# Shaping a minibinder for dihydrofolate reductase

A phenylalanine sits on a helix of dihydrofolate reductase, among leucines and isoleucines, with lysines and arginines nearby. This site on the folate-reducing enzyme was the target for a 65-residue minibinder. All structures were computer models of the two proteins together, and every binding outcome was predicted from them rather than measured.

Target sequence: MISLIVAYDKNFGIGKENTLAWKLSEDLKNFKKITENNYIVMGRKTFESIGRPLPNRKNIILTRDKDYKQDKCLIINSTQDILNFAESKPHYEIFIIGGAQIYKEFLKYADRLYITEVDAEMTDLDAFFPQWDKSKYKRIGHKQFKKDDKNEFDFTFSVFEKNKNL

Starting binder: QEIYDRIWTKEEMKEIIEELIKRAAGKDEEDAEYLKKFLDKVRKGELSSESYFYANELLIDFLEQ

Computed backbone of the complex, before any changes:
């Protein structure tokens, strides 16, 4: 099962270089709880920026560099190899966690979308989640969160499941 | 002092990493070296929004050791 997990604002903005776009502590808790004990997929640049695997998850680094090695992570070299890997692991959810290029590449293969919709219109973001067709999905769950001292904006967390073929 | 249930500012993250380096020094030199390199990235502003988000959780794991 291929899933994408993302937070974006009203303009599908996911972030910017050199700072955090927003501070949403409940979104961090949701991310941890949802991805814990599953596979996560990130690009090589994202991995190297943090330098260590995220704890309590099975970390996959997607890179075309066949010579790339990283202890404690699974290295996969293509989108098709990720798809084949996901089929070999029917009891696991494979979470695509970004960045923008990786989201764009995997959206058409997604079985589920875990989406935090941030009630904001940021003007300075430089990375975006691709436009997607909500009519191809059923919203199977959601929860609203209010702005407070730990969450800068209201947001809605939703789970969308891809409709079976017509 | 325990701020495990929120996202840190850059300044808070720097202070936390500095404390973790002190804890690791003389005890786990591989972790100390990693944290020093990571602190340098934070000081230089070399983290995207998503990397900052993931780093917050990673550093909580260090605090809980």
């Amino acid at each position: 099962m291929i899933s994408l997990i993302v937070a974006y604002d009203k303009n599908f903005g996911i972030g910017k270089e050199n700072t955090l776009a927003w501070k949403l502590s409940e979104d961090l808790k949701n991310f941890k709880k949802i991805t814990e004990n599953n596979y996560i997929v990130m690009g090589r640049k994202t991995f190297e920026s943090i330098g260590r695997p995220l704890p309590n998850r099975k970390n996959i680094i997607l890179t075309r560099d066949k010579d790339y090695k990283q202890d404690k992570c699974l290295i996969i070299n293509s989108t098709q190899d990720i798809l084949n890997f996901a089929e070999s692991k029917p009891h696991y959810e494979i979470f695509i966690i970004g960045g923008a290029q990786i989201y764009k590449e995997f959206l058409k293969y997604a079985d589920r979308l875990y989406i935090t919709e941030v009630d904001a219109e940021m003007t300075d973001l430089d990375a975006f989640f691709p436009q997607w067709d909500k009519s191809k999905y059923k919203r199977i769950g959601h929860k609203q969160f209010k702005k407070d001292d730990k969450n800068e904006f209201d947001f809605t967390f939703s789970v969308f499941e891809k409709n079976k073929n017509l | 002092q325990e701020i495990y249930d929120r996202i840190w500012t850059k300044e808070e993250m720097k202070e936390i990493i500095e404390e973790l380096i002190k804890r690791a020094a003389g005890k786990d030199e591989e972790d100390a070296e990693y944290l020093k390199k990571f602190l340098d990235k934070v000081r230089k502003g070399e983290l995207s929004s998503e990397s900052y988000f993931y780093a917050n959780e990673l550093l909580i794991d260090f605090l809980e050791q």

Each round altered the running best and was compared with it. Substitutions always refer to the binder.

## Round 1

E30Q, F38M, E46L and E57R came together. Binder E30 and E46 grazed target R52 and N18, and F38 rested on target I50. E57 touched target K32 and formed a salt bridge with target R57.

The predicted effect was strongly negative, and the starting design stayed. No reliable pose emerged. An arginine facing basic residues may have been repelled, but it was not tested alone.

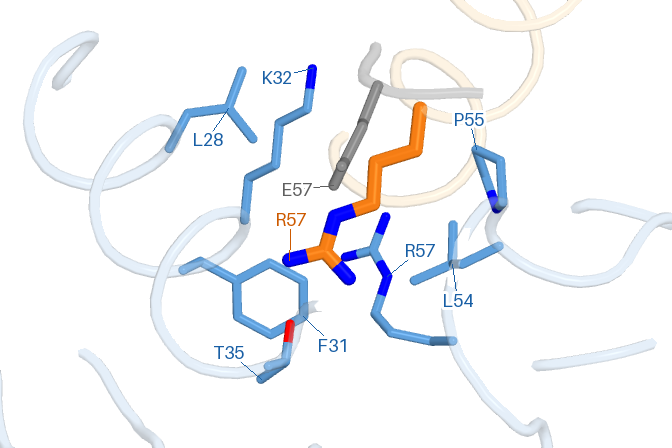
E57R, overlaid on the earlier pose near target K32 and R57, with the old side chain gray, the new one orange and target residues blue. Only one of the repeated predictions is pictured each time, with dashes for its possible hydrogen bonds; only those that persist from model to model count as bonds in the text.

## Round 2

Y54L replaced a third-helix tyrosine that lay against target F31, T46, I50, L54 and I97 and hydrogen-bonded to the I97 backbone.

The substitution was predicted to be harmless but brought no gain, so it was set aside. Leucine lost T46 and the hydrogen bond while keeping the hydrophobic partners, suggesting that nonpolar packing mattered more here than the ring or hydroxyl.

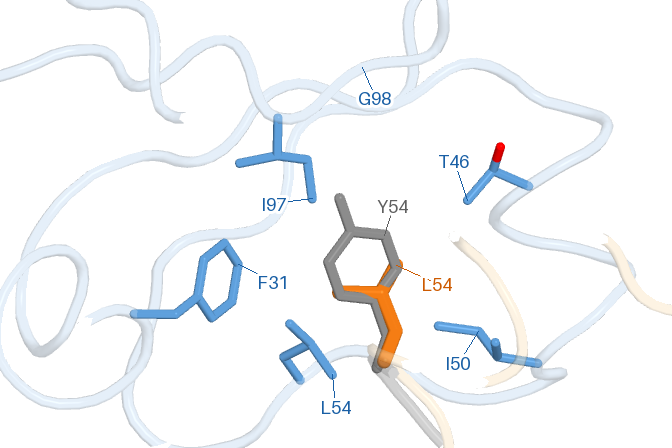
Y54L among target F31, I50, L54 and I97.

## Round 3

E2S and I60E changed a loop residue and a third-helix residue, neither in steady contact with the target.

The pair scored above the running best and replaced it. S2 still had no partner, while E60 formed a salt bridge with target K32. That charge pairing was the likelier cause, though the substitutions were never separated.

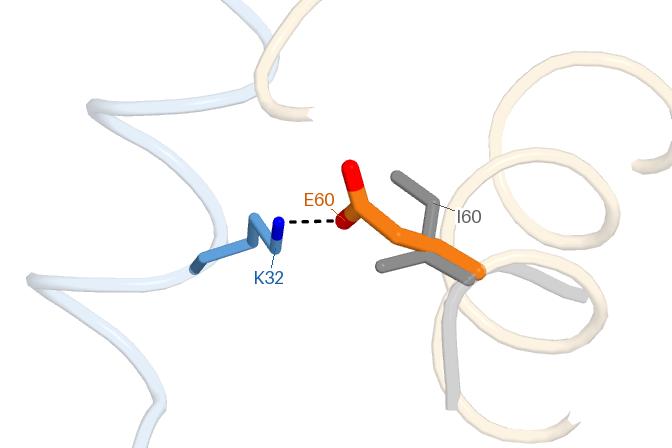
I60E beside target K32.

## Round 4

E30S and F38Y altered the second helix, where E30 brushed target R52 and F38 leaned on target I50.

A large predicted loss followed, and both were dropped. The new residues kept the same partners, so the contacts did not explain the result.

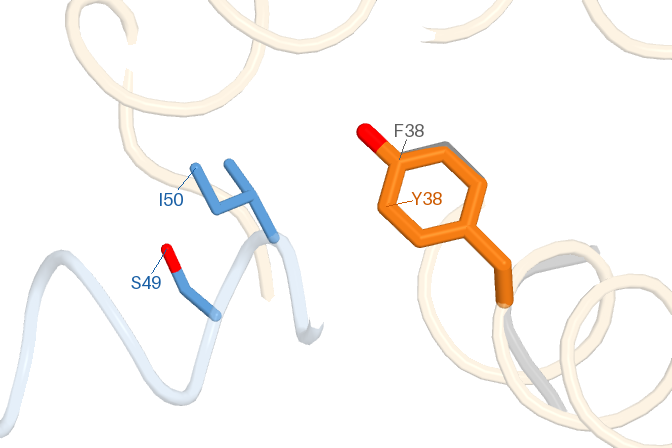
F38Y near target S49 and I50.

## Round 5

This round combined S48R, S49E, F53Y and E57K. Binder S48 skimmed the target's K16–T19 loop, while S49 nestled against target G15 and L20 and hydrogen-bonded to the backbone of K16, T19 and A21. F53 touched target D27, L28 and F31, and E57 paired with target R57.

The set was predicted to weaken binding greatly and was discarded, with no dependable pose. Glutamate may have been too large for the serine's niche, and lysine may have repelled target R57.

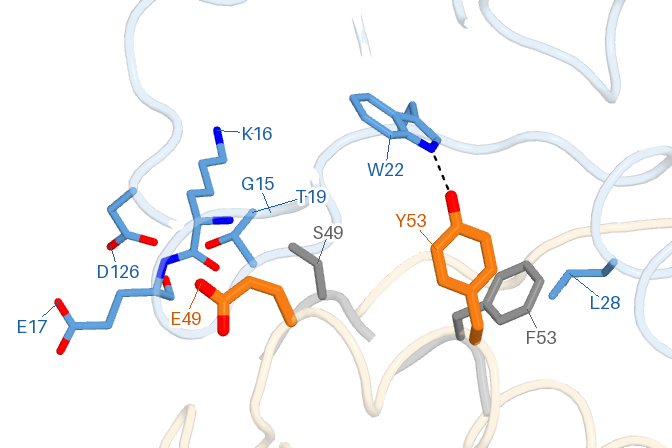
S49E and F53Y, with target G15, K16, T19 and L28.

## Round 6

F53S and E60D shortened two third-helix side chains. F53 had lain against target D27, L28 and F31, and E60 had paired with target K32.

The variant scored far below the running best and was rejected. Its placement was uncertain. Losing the ring plausibly uncovered a hydrophobic patch, although E60D may have contributed.

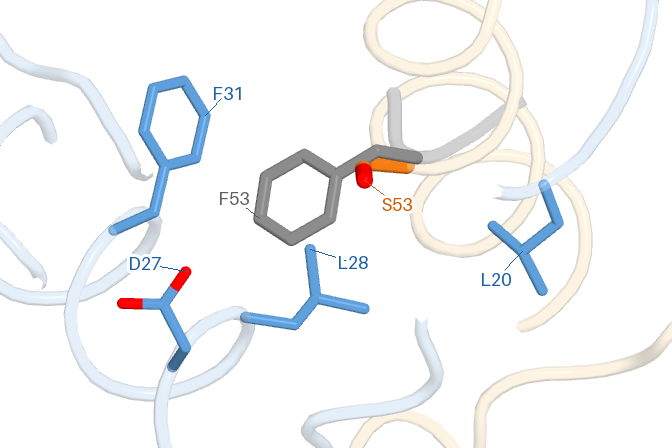
F53S near target D27, L28 and F31.

## Round 7

I7E, E30Q, E50L and Y54M were tried together. Binder I7 lay along target K23–S25 and L28, with a backbone hydrogen bond to S25. E30 grazed target R52, E50 lightly touched target G98, G99 and their neighbours, and Y54 filled the pocket beside target F31.

The combination was predicted to be very harmful and was not kept. The model could not place it confidently. A charge against target L28 was one possible cause among several.

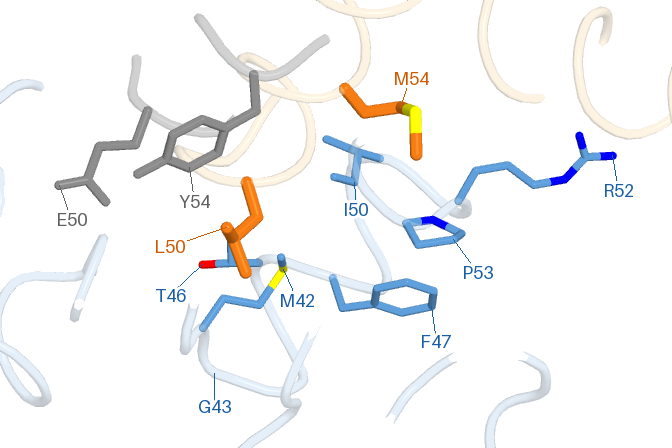
Y54M and E50L, overlaid on the earlier pose near target G43, T46 and I50.

## Round 8

L47A trimmed a loop leucine whose side chain rested on target S49 and whose backbone hydrogen-bonded to that of target N18 and T19.

The predicted loss was large, so leucine stayed. No trustworthy pose remained. Since alanine can make the same backbone bonds, the leucine side chain probably helped seat the loop.

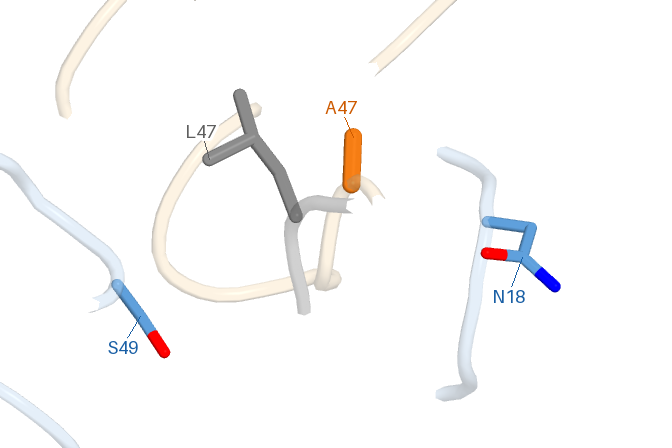
L47A near target N18 and S49.

## Round 9

D5V replaced a loop aspartate that, in the running best, formed a salt bridge with target K32.

The design scored well below its parent and was abandoned. Valine touched target L28 and K29, but the salt bridge vanished, as did binder I7's backbone bond to target S25. The new packing apparently could not repay those losses.

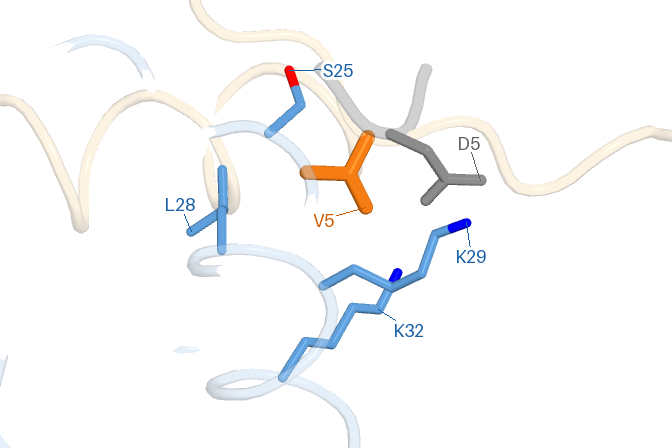
D5V near target S25, L28, K29 and K32.

## Round 10

Y54F removed the hydroxyl bonded to the target I97 backbone, and E60D shortened the acid paired with target K32.

The predicted effect was negative, and neither was retained. F54 kept the packing without the hydrogen bond, and D60 kept the salt bridge. Leucine had lost that hydrogen bond harmlessly, so the cost may have come from the ring's fit or the shorter acid.

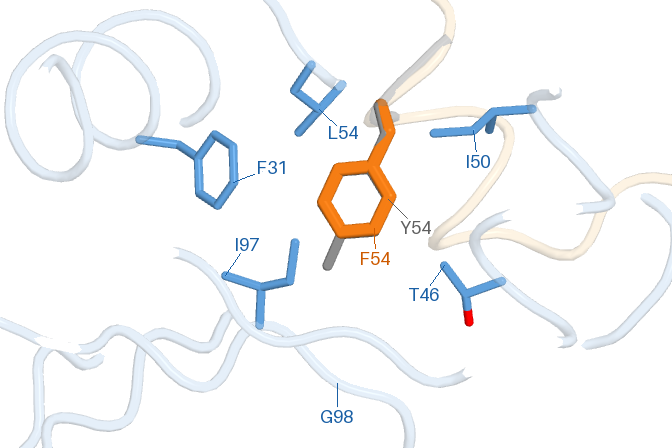
Y54F among target F31, T46, I50 and I97.

## Round 11

S48D was paired with Y54L. Binder S48 skimmed the target's K16–T19 loop, and Y54 occupied the pocket between target F31 and I97.

Predicted to strengthen binding, this became the running best. Leucine held the hydrophobic contacts, binder E50 gained a hydrogen bond to target T46, and D48 touched target E17 despite their like charges. Y54L alone had been neutral in an earlier design, hinting at a role for S48D or the combination. Aspartate just before a helix can stabilize its first turn.

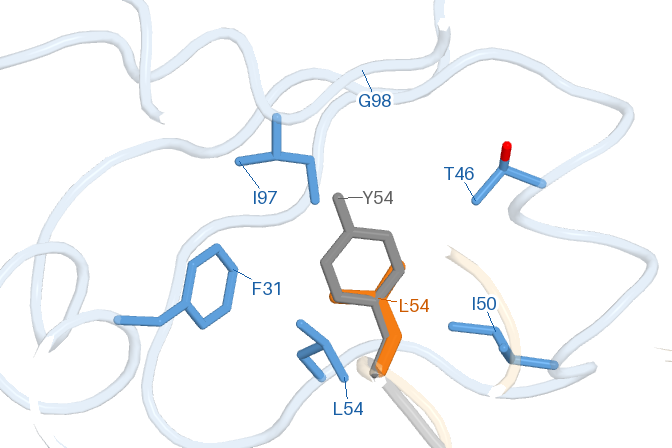
Y54L with target F31, T46, I50, L54 and I97.

## Round 12

The substitutions were I7V, Y34F, F53A and E57Q. I7 touched target L20, K23 and L28, and Y34 hydrogen-bonded to the target I50 backbone. F53 covered target L28 and F31, and E57 paired with target R57.

A steep predicted loss left the running best unchanged. V7 lost target L20, F34 lost the hydrogen bond, and A53 made only glancing contact. Q57 traded its salt bridge for packing around target F31. Thinner hydrophobic coverage probably contributed.

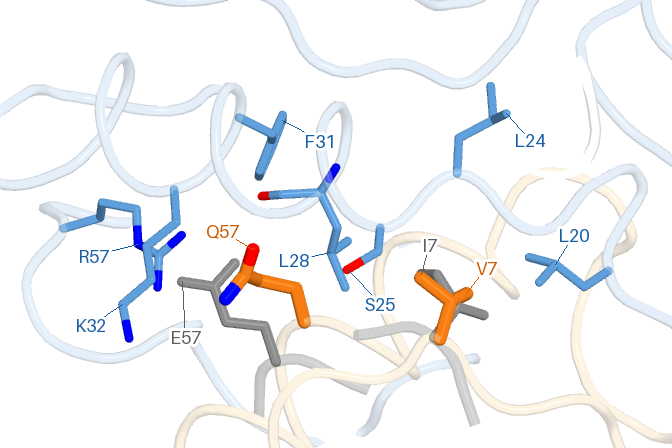
I7V and E57Q, with target L20, L28, F31 and R57.

## Round 13

E57V alone replaced the glutamate that touched target K32 and paired with target R57.

It was predicted to be helpful and was carried forward. Valine gave up the salt bridge but met target F31 and L54 as well as K32. Covering that nonpolar surface seemed worth more than the charge pair.

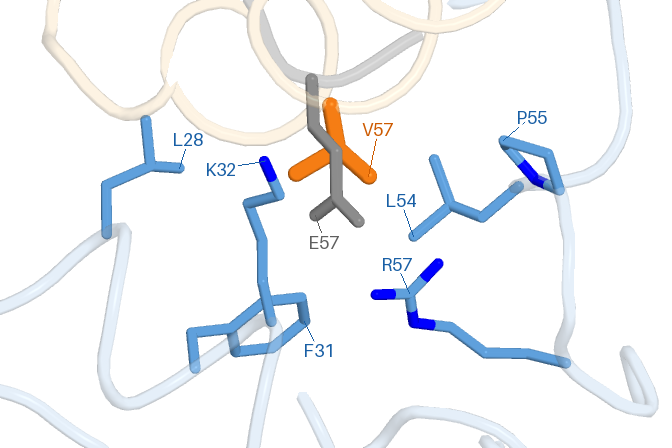
E57V near target F31, K32, L54 and R57.

## Round 14

S49A, L54E, D61E and F62D all fell in the third helix. Binder S49 bonded to the backbone of target K16, T19 and A21, and binder L54 sat against target F31, L54 and I97. D61 touched target P55, and F62 brushed target R52.

The predicted effect was severely negative, and the set was dropped. No credible pose was found. Burying a charge at 54 and removing the hydroxyl at 49 were both plausible causes.

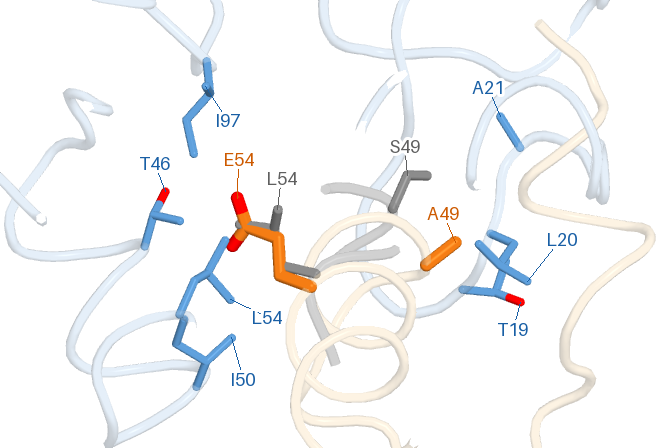
L54E and S49A, overlaid on the earlier pose near target T19, A21, I50 and I97.

## Round 15

W8F, E50Q, S51V and L58V came together. Binder W8 grazed target L20 and K23. E50 touched target T46 and G98 and bonded to the G99 backbone, S51 hydrogen-bonded to target S49, and L58 leaned on target R52.

The result was a predicted gain, and all were adopted. Q50 hydrogen-bonded to target T46 and the I97 backbone, V51 rested on target S49, V58 met target L54, and F8 stayed peripheral. A neutral amide may suit this recess better than a charge, but no substitution was isolated.

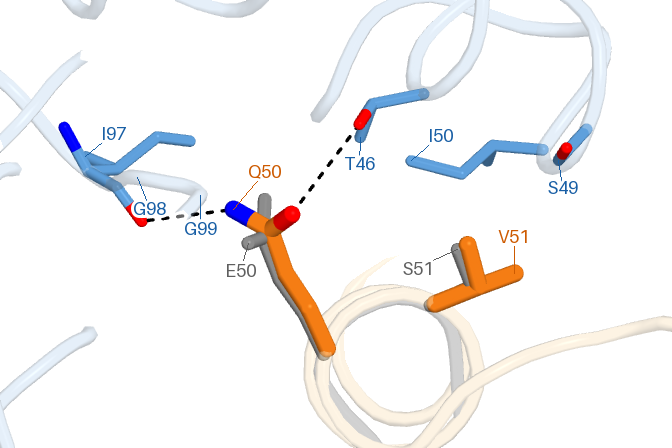
E50Q and S51V near target T46, S49, I97 and G98.

## Round 16

I3L changed a loop residue with no steady target contact.

It scored level with the running best and was not kept. Leucine also found no partner, which probably explained the indifference.

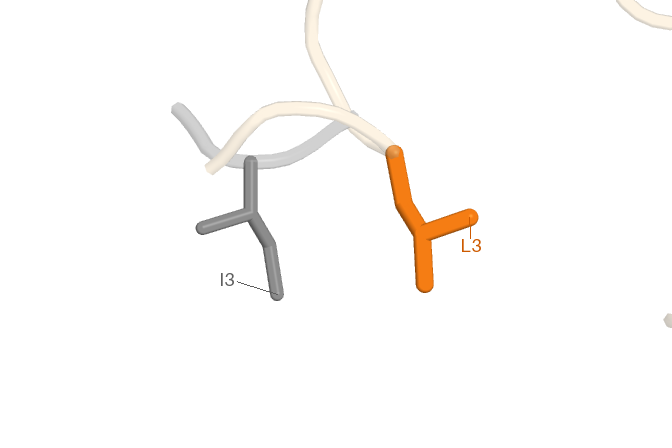
I3L, with the old binder overlaid on the new pose and no target residue close enough to draw.

## Round 17

This round introduced E12K, L47N, Q50S and V58W. Binder E12 paired with target K23, and L47 rested on target S49 with a backbone bond to N18. Q50 bonded to target T46 and I97, and V58 touched target L54.

Binding was predicted to weaken sharply, so the variant was discarded. K12 and S50 had no steady partners, and N47 kept only the backbone bond. W58 added contact with target R52, apparently too little to compensate.

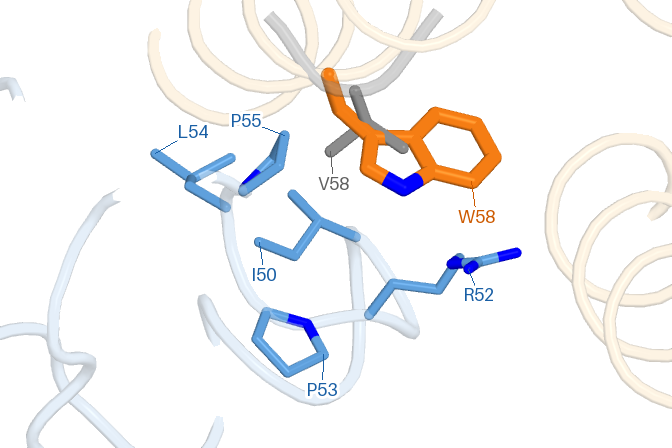
V58W near target R52 and L54.

## Round 18

S2N changed a loop residue without steady contacts, and F53Y added a hydroxyl to the ring lying on target L28 and F31.

The pair was predicted to be harmless, with no clear gain, and was left out. N2 remained free, while Y53 kept the packing and hydrogen-bonded to target D27. Those bonds may only have repaid the cost of displacing water.

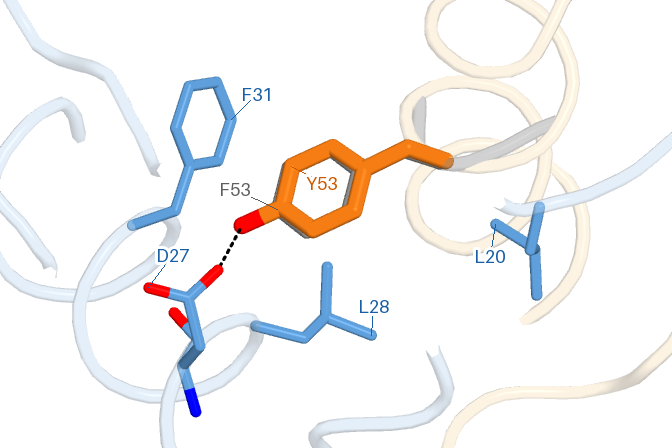
F53Y beside target D27, L28 and F31.

## What the target wants

The overall best came from round 15 and carried E2S, W8F, S48D, E50Q, S51V, Y54L, E57V, L58V and I60E. It scored far above the start in predicted binding, with a confidently modelled interface.

Final binder: QSIYDRIFTKEEMKEIIEELIKRAAGKDEEDAEYLKKFLDKVRKGELDSQVYFLANVVLEDFLEQ

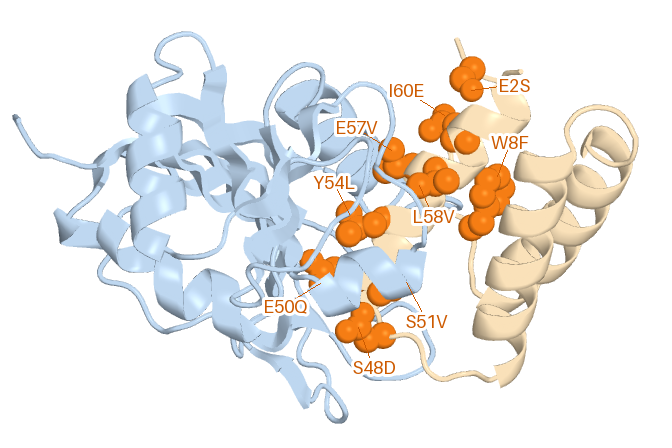
The final complex, with the target pale blue, the binder pale orange and side chains that differ from the start as orange spheres.

The predictions favored a third helix presenting hydrophobic side chains to target L28, F31, I50, L54 and I97: an aromatic ring at binder 53, leucine or tyrosine at 54, and valine at 57. Leucine at binder 47 appeared important for seating the preceding loop. Less directly, they supported serine at 49 and glutamine at 50 for hydrogen bonds, with I7, Y34 and F38 packing on the flanks.

At the rim, they favored acids at binder 5 and 60, and possibly 12, facing target lysines. They argued against trimming L47 or making D5 hydrophobic. On evidence from combined substitutions only, they also discouraged shrinking F53, burying a charge at 54, replacing binder S49, or placing a basic residue at 57.